Q: The target is a single-stranded DNA-binding protein from Erythrobacteraceae: MTNIAILTGRLARDPETRQTSGGTSITAITVVTDRPARNAEGKTYKDENGYTAKESEFHRVTCFNGLSKTVAEHCTKGQLISVQGRIHYTQWDDADGVTRYGTEILADKVEFLSRGKGPSED

The starting nanobody, numbered sequentially along its chain, is: QVQLVESGGGLVQAGGSLRLSCAASGFTSSILAIHWYRQAPGKEREWVAAISTKGGRTHYADSVKGRFTISRDNAKNTVYLQMNSLKPEDTAVYYCNVVEQIFPFHAEEYWGQGTQVTVSS

This is the structural model for those sequences.
């Protein structure tokens, strides 16, 4: 059975890396994708600044192990990347006992399509 | 290194009581919840009880409400399952499960090896 997600977009913020207690390196990134927004008539329109209005979606992408380290080392906010992975759904109770639901893309591949901005470039 | 060690299992007559312990060590991140599960021979693993990390909120499967009590010693990182009024259908291997939150949307689970509880007629 097939479960494949492919995204091309920009990082909405710098990568965030953590270690699990089991020793796995995990890096989280948020990939933003844009598409032209359309009005009720199905047409594109201009925003208040004269640019084509856009709809943005923010995708949670999780990278493990070697890919985690590569992304953490080479990616920064604004970088254009391509991600291939699989869609993963989670359910857990938070610290207050409230059931939470999550959706993420577990990355298998990441391609760096533009230069990222490193911390020293800010 | 992460370890989850259950203890307190054994053989007990119907109507009796047992107290299970789950000692957790080696966790370096936030633990969201600790659960007890059980698996009887030939059956799927089933959820029994949960306790949250903050506030001590507890939740129970309908089959054990009123008979089992989950509690936690935060100083020792240990969770207990007090099982009263035991029935033969409570016979199972009992597993401790820890949910570690890595990111707001991503959690990892850890399982103990289990402790056998046998309730005789």
């Amino acid at each position: 059975m097939t479960n494949i997600a492919i995204l091309t977009g920009r990082l909405a913020r710098d990568p965030e890396t953590r270690q699990t207690s089991g020793g796995t390196s995990i890096t989280a990134i948020t990939v933003v994708t844009d598409r032209p927004a359309r009005n009720a008539e199905g047409k594109t329109y201009k925003d208040e600044n004269g640019y084509t209005a856009k709809e943005s979606e923010f995708h949670r992408v999780t990278c493990f192990n070697g890919l985690s380290k590569t992304v953490a080392e080479h990616c920064t906010k604004g970088q254009l990347i391509s991600v291939q992975g699989r869609i993963h759904y989670t359910q857990w109770d938070d610290a207050d006992g409230v059931t939470r639901y999550g959706t993420e893309i577990l990355a298998d591949k990441v391609e760096f399509l533009s230069r990222g901005k490193g911390p020293s470039e800010d | 290194q992460v370890q989850l060690v259950e203890s307190g299992g054994g053989l007990v007559q119907a109507g009796g009581s047992l107290r299970l312990s789950c000692a957790a060590s080696g966790f370096t991140s936030s633990i969201l919840a600790i659960h007890w599960y059980r698996q009887a021979p030939g059956k799927e693993r089933e959820w029994v009880a949960a306790i949250s990390t903050k506030g001590g909120r507890t939740h129970y499967a309908d089959s054990v409400k009123g008979r089992f009590t989950i509690s936690r010693d935060n100083a020792k990182n240990t969770v207990y399952l007090q099982m009263n009024s035991l029935k033969p259908e409570d016979t199972a291997v009992y597993y401790c499960n820890v949910v570690e939150q890595i990111f707001p949307f991503h959690a990892e689970e850890y399982w103990g090896q289990g402790t056998q509880v046998t309730v005789s007629s």

A: Every structure and outcome here is computed, and none is measured.

Q: What does I102Q+F103P do in the binder's CDR3?

A: It scores below the starting design, with no reliable binding position predicted. Ile102 lay against target Arg18 and Thr20, and Phe103 covered target Glu16, Arg18, Ile26 and Ala28. A polar glutamine and a rigid proline probably suit this strand surface poorly.

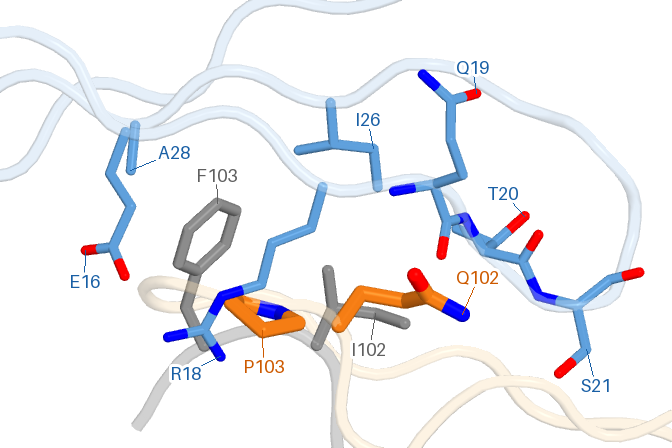
I102Q+F103P overlaid on the earlier pose near target Arg18, Ile26 and Ala28, with old side chains gray, new ones orange and target residues blue. The close-ups each come from a single predicted structure, whose polar contacts are dashed; a bond that most other predictions lack is treated as absent in the text.

Q: And G26E+S52R, in CDR1 and CDR2?

A: The predicted effect is about neutral, so the starting sequence remains the working design. Glu26 finds no lasting partner. Arg52 trades serine's hydrogen bond to the target's Ala95 backbone for contact with target Gly97, and gains and losses elsewhere appear to cancel.

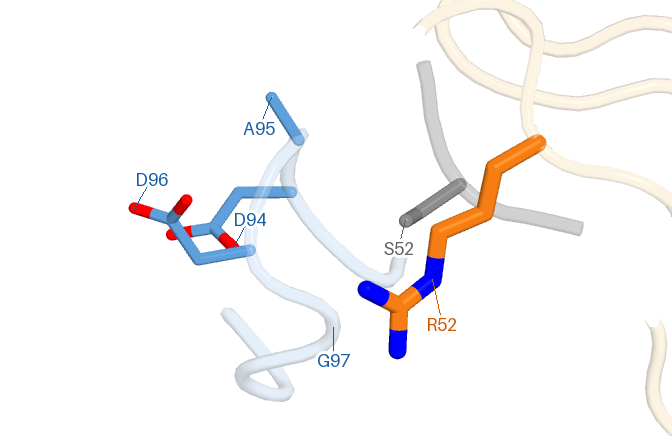
S52R beside target Ala95, Asp96 and Gly97.

Q: How does F105W+A107K+E109Q fare in CDR3?

A: It scores above the working design and replaces it. Trp105 keeps phenylalanine's contacts with target Arg60 and Glu104, reaches target Ala28, and hydrogen-bonds to target Thr62, which phenylalanine's ring cannot do. At two previously idle positions, Lys107 rests against target Trp92 and Gln109 bonds to the target's Gln91 backbone. Any of the three could contribute.

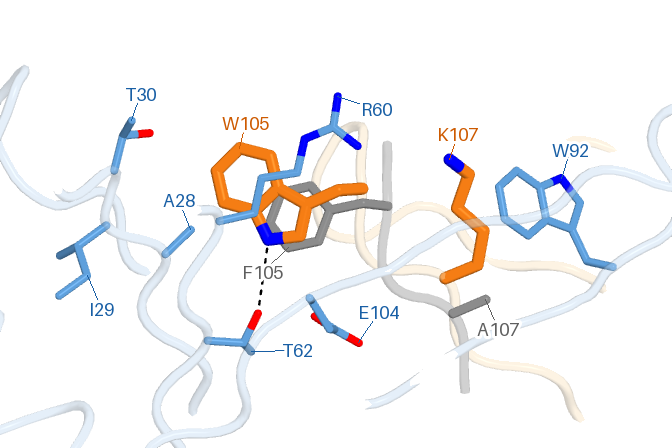
F105W+A107K among target Ala28, Arg60, Thr62, Trp92 and Glu104.

Q: What about T28Y+A50E, in CDR1 and CDR2?

A: This step is expected to reduce affinity. Tyr28 extends threonine's reach from target Ser21 to Gln19 and Thr20, but the binder shifts and its Ala33 and His35 lose target Ala95 and Asp93. Glu50 has no steady partner, and its charge may be unwelcome where alanine grazed target Asp94.

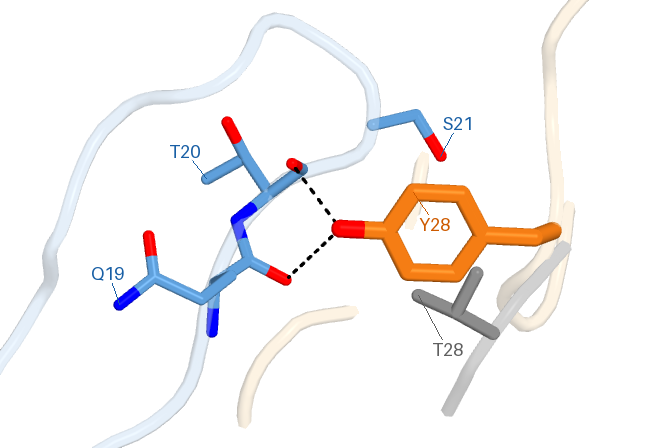
T28Y beside target Gln19, Thr20 and Ser21.

Q: What follows from F27N+L32F in CDR1?

A: The predicted effect is negative. Asn27 gains a backbone hydrogen bond to target Ser21, and the larger Phe32 reaches target Asp94. However, binder Thr28 loses its hydrogen bonds to that serine, perhaps because CDR1 settles differently.

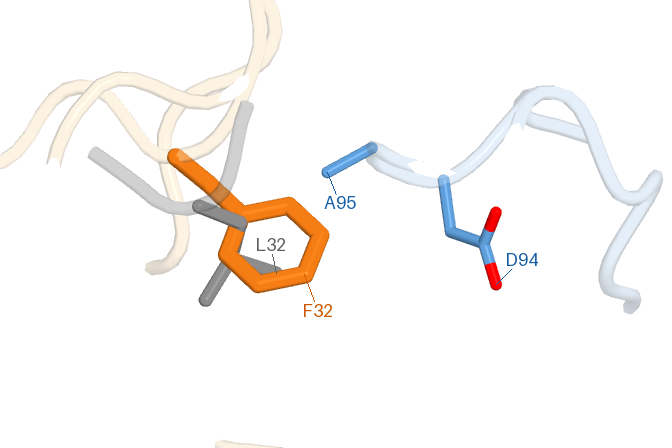
L32F near target Asp94 and Ala95.

Q: And F27H in CDR1 with I102D in CDR3?

A: The pair scores far below the working design, and its placement becomes uncertain. Phe27 only brushed target Ser21, whereas Ile102 lay against target Arg18, Thr20 and Ile26. As with glutamine, a polar replacement may suit that partly hydrophobic patch poorly, though neither step isolates position 102.

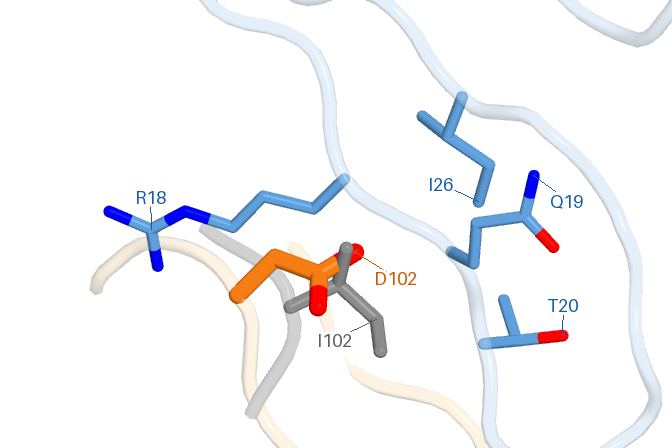
I102D overlaid on the earlier pose near target Arg18, Thr20 and Ile26.

Q: What does S29D+R57S do in CDR1 and CDR2?

A: It is expected to enhance affinity, and both changes carry forward. Binder Ser29 had a hydrogen bond to the target's Gln19 backbone, and Arg57 a salt bridge to target Asp96. Neither replacement holds a steady contact, so the contacts do not explain the gain.

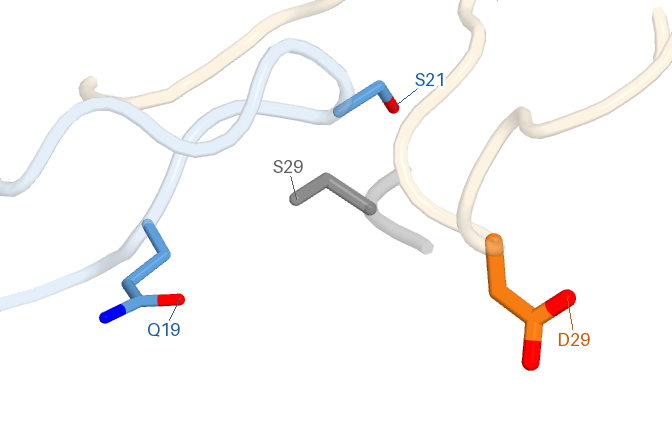
S29D near target Gln19 and Ser21.

Q: How about S52Y in CDR2 with V99I in CDR3?

A: This scores below the working design. Tyr52 spreads over target Asp93, Asp94 and Ala95, but binder His35 and Ala33 lose their hold there, so the ring may simply displace existing contacts. Ile99 also lacks valine's contact with target Trp92.

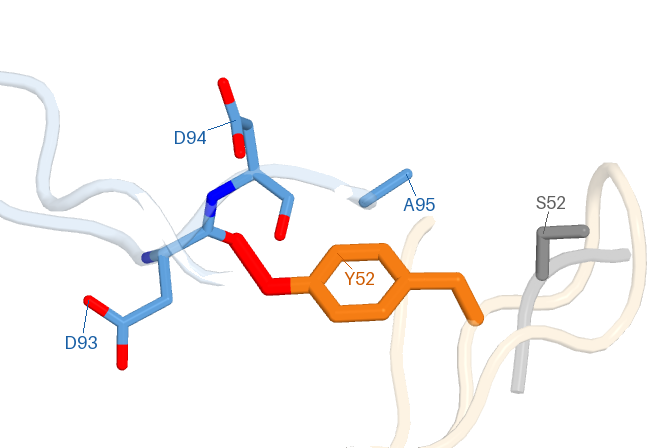
S52Y beside target Asp93, Asp94 and Ala95.

Q: And L32M in CDR1 with Q109V in CDR3?

A: Affinity is expected to fall. Met32 loses leucine's faint contact with target Ala95, and valine's side chain cannot reproduce the hydrogen bond from Gln109 to the target's Gln91 backbone. Binder Tyr110 also loses its bond to target Gly22.

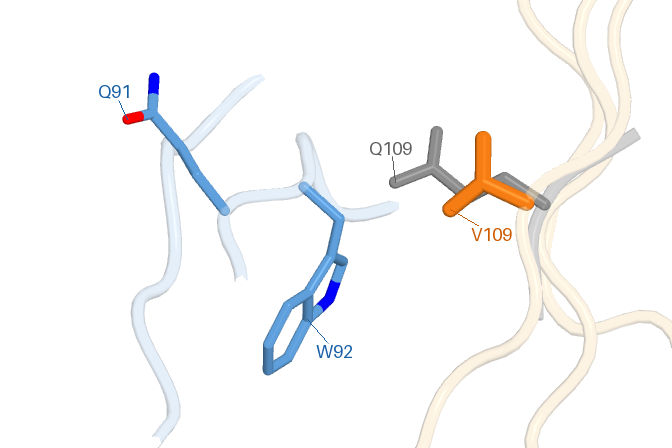
Q109V near target Gln91 and Trp92.

Q: What happens with F27V in CDR1 and E108G+Y110L in CDR3?

A: The predicted effect is strongly negative, leaving no dependable pose. Glycine removes the side chain that rested on target Thr20, and leucine lacks tyrosine's hydroxyl for bonding to the target's Gly22 backbone. With Phe27 also replaced near target Ser21, support around one target loop may be weakened three ways.

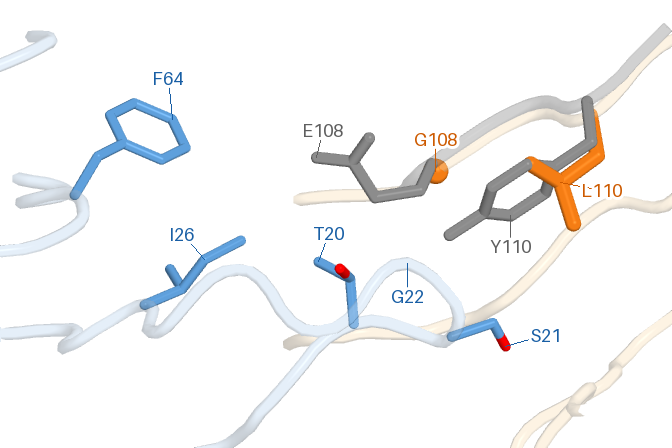
E108G+Y110L near target Thr20, Ser21 and Gly22.

Q: What about V99L+F103S in CDR3?

A: It scores above the working design and takes its place. The longer Leu99 keeps target Trp92 and adds target Asp94. Ser103 gives up phenylalanine's broad coverage, and the binder shifts, bringing its Pro104 onto target Ala28. This step alone cannot separate the two changes.

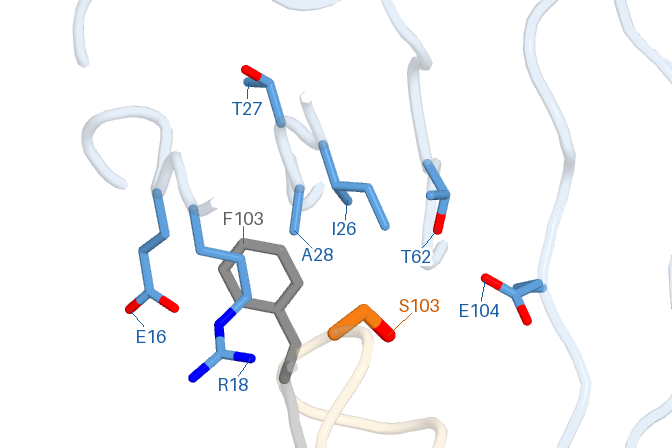
F103S near target Glu16, Arg18, Ile26 and Ala28.

Q: And T28N in CDR1 with S103E+H106N in CDR3?

A: These are expected to reduce affinity sharply, and the prediction settles on no convincing arrangement. Thr28 touched target Ser21, while His106 lay against target Thr90 and Trp92 and hydrogen-bonded to target Glu104. Asparagine offers less surface than histidine, and binder Glu103 might be repelled by target Glu104.

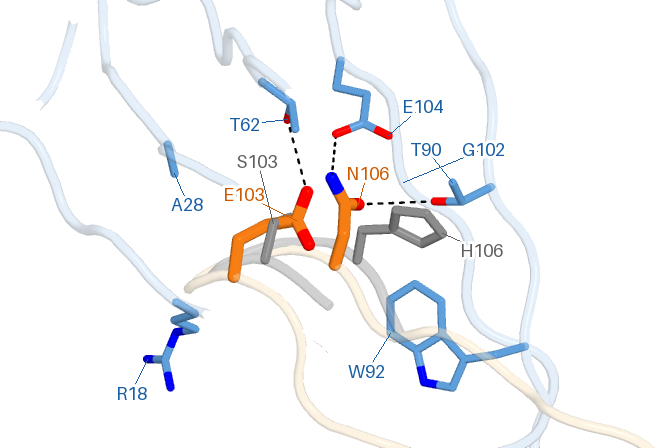
S103E+H106N near target Arg18, Thr90, Trp92 and Glu104.

Q: How does Q101E+W105H fare in CDR3?

A: Its predicted effect is negative. Glu101 still touches target Arg18 but loses the backbone hydrogen bond, despite their complementary charges. Trp105 spanned target Ala28, Arg60, Val61, Thr62 and Glu104, whereas the smaller histidine keeps only Arg60, suggesting that ring size matters.

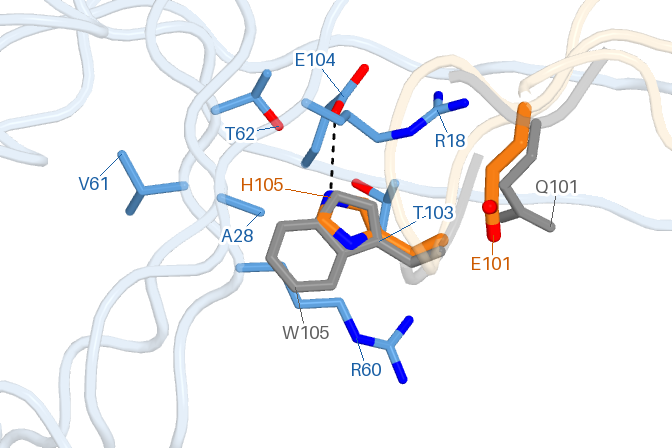
Q101E+W105H among target Arg18, Arg60, Thr62 and Glu104.

Q: What of S30Y in CDR1 with Q101D+Q109Y in CDR3?

A: The combination scores below the working design. Tyr30 gains contact with target Arg18, while the shorter Asp101 keeps only its backbone bond there. Tyr109 preserves glutamine's contact with target Trp92 and its bond to the target's Asp93 backbone, but no longer packs against Asp93. These exchanges reveal no clear cause.

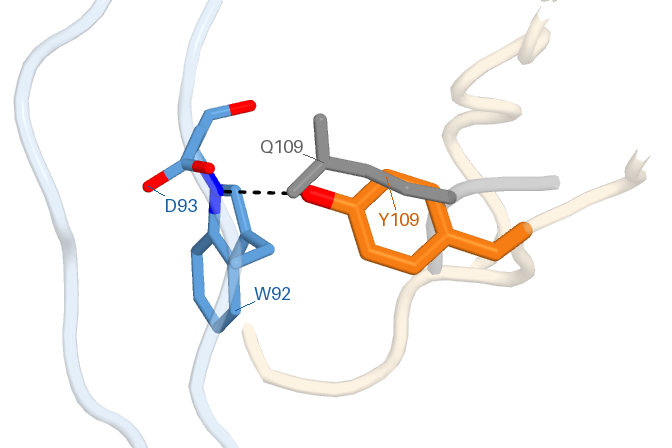
Q109Y beside target Trp92 and Asp93.

Q: What does S103F do on its own in CDR3?

A: It is expected to enhance affinity and joins the working design. Where serine made only glancing contacts, the ring again covers target Glu16, Arg18, Ile26 and Ala28, and binder Thr28 regains its bonds to target Ser21. The earlier gain from V99L+F103S therefore points to Leu99, the only remaining difference from the design before that step.

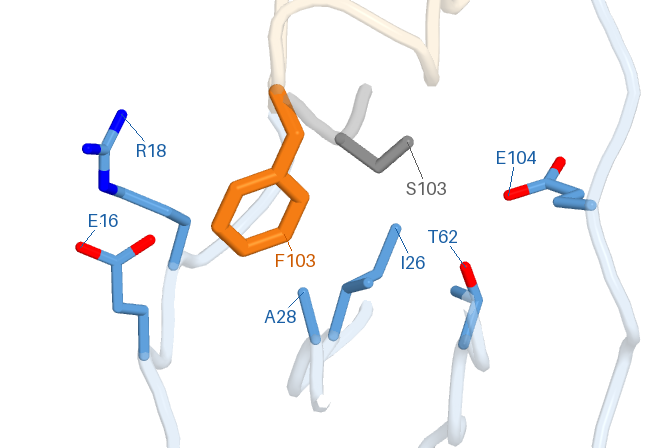
S103F among target Glu16, Arg18, Ile26 and Ala28.

Q: And G26F+A33V in CDR1 with A50T in CDR2?

A: The predicted effect is negative. Phe26 leans on target Ser21, Val33 keeps alanine's contact with target Ala95, and Thr50 closes in on the same residue. Yet binder Thr28 and Tyr110 lose contacts with target Ser21, so the added bulk may crowd out better partners.

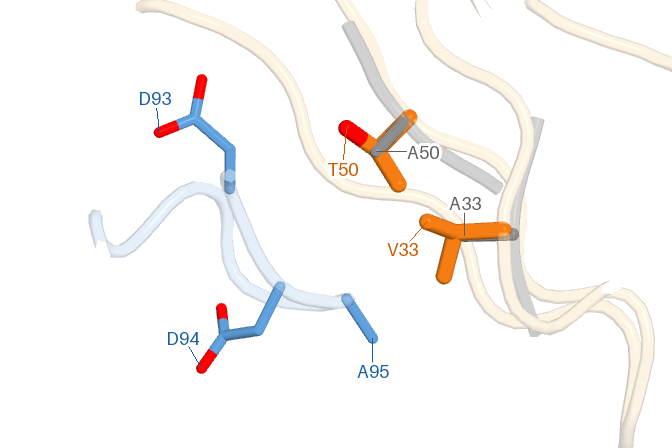
A33V+A50T near target Asp93, Asp94 and Ala95.

Q: What comes of F27K in CDR1 with L99P in CDR3?

A: It scores far below the working design. Lys27 only skims target Ser21, which phenylalanine rested against, and binder Thr28 lets go of that serine. Pro99 loses leucine's contact with target Trp92 and may also distort the base of CDR3.

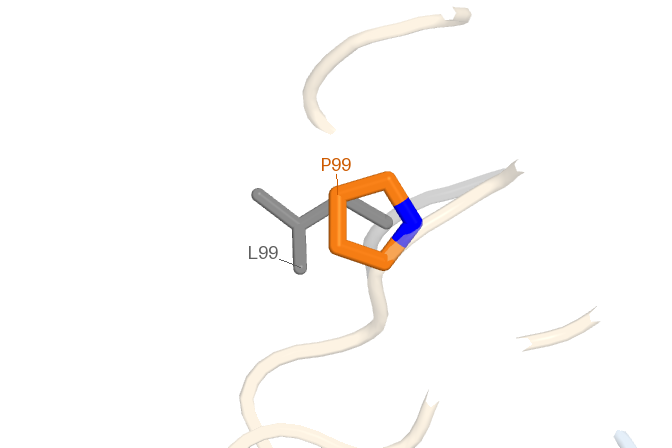
L99P, with the old binder overlaid on the new pose and no target residue close enough to draw.

Q: And E100Y in CDR3?

A: This change is expected to reduce affinity. Glu100 hydrogen-bonded to both the backbone and side chain of target Ser21, whereas tyrosine makes no steady contact. Binder Thr28 loses that serine too, suggesting that the carboxylate anchors a shared network.

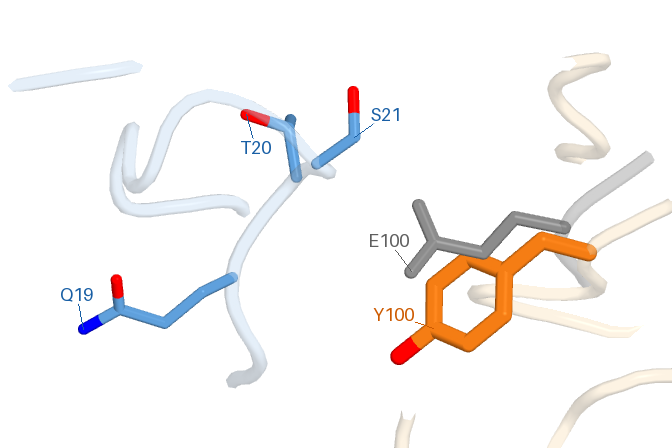
E100Y near target Gln19, Thr20 and Ser21.

Q: Which design comes out best overall?

A: The one reached with S103F, which scores far above the start and has a confidently predicted interface. It carries S29D+R57S+V99L+F105W+A107K+E109Q: QVQLVESGGGLVQAGGSLRLSCAASGFTDSILAIHWYRQAPGKEREWVAAISTKGGSTHYADSVKGRFTISRDNAKNTVYLQMNSLKPEDTAVYYCNVLEQIFPWHKEQYWGQGTQVTVSS

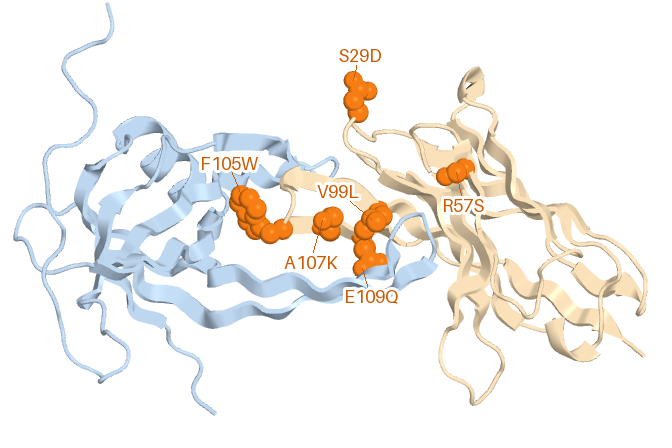
The final complex, with the target pale blue, the binder pale orange and side chains that differ from the start as orange spheres.

Q: What does this target want from a binder?

A: The predictions favor a CDR3 that covers the target's strands with hydrophobic and aromatic side chains: Ile102 on target Thr20 and Ile26, Phe103 across target Glu16, Arg18, Ile26 and Ala28, Trp105 on target Ala28 and Arg60, and His106 on target Phe64 and Glu104. Leu99 and Lys107 supply long side chains against target Trp92.

Around these, they favor hydrogen-bonding groups. Binder Thr28, Glu100 and Tyr110 hold the target's loop at Ser21 and Gly22, Gln109 bonds to the target's Gln91 backbone, and His35, Tyr37 and His59 engage target Asp93, Ala95 and Asp96.

The support is clearest for binder Leu99, Glu100 and Phe103, whose effects can be isolated. From the combined changes, the predictions more tentatively disfavor polar residues at binder position 102, proline at 99 or 103, a smaller ring at 105, replacing Phe27, and added bulk that wins new contacts at the expense of established ones.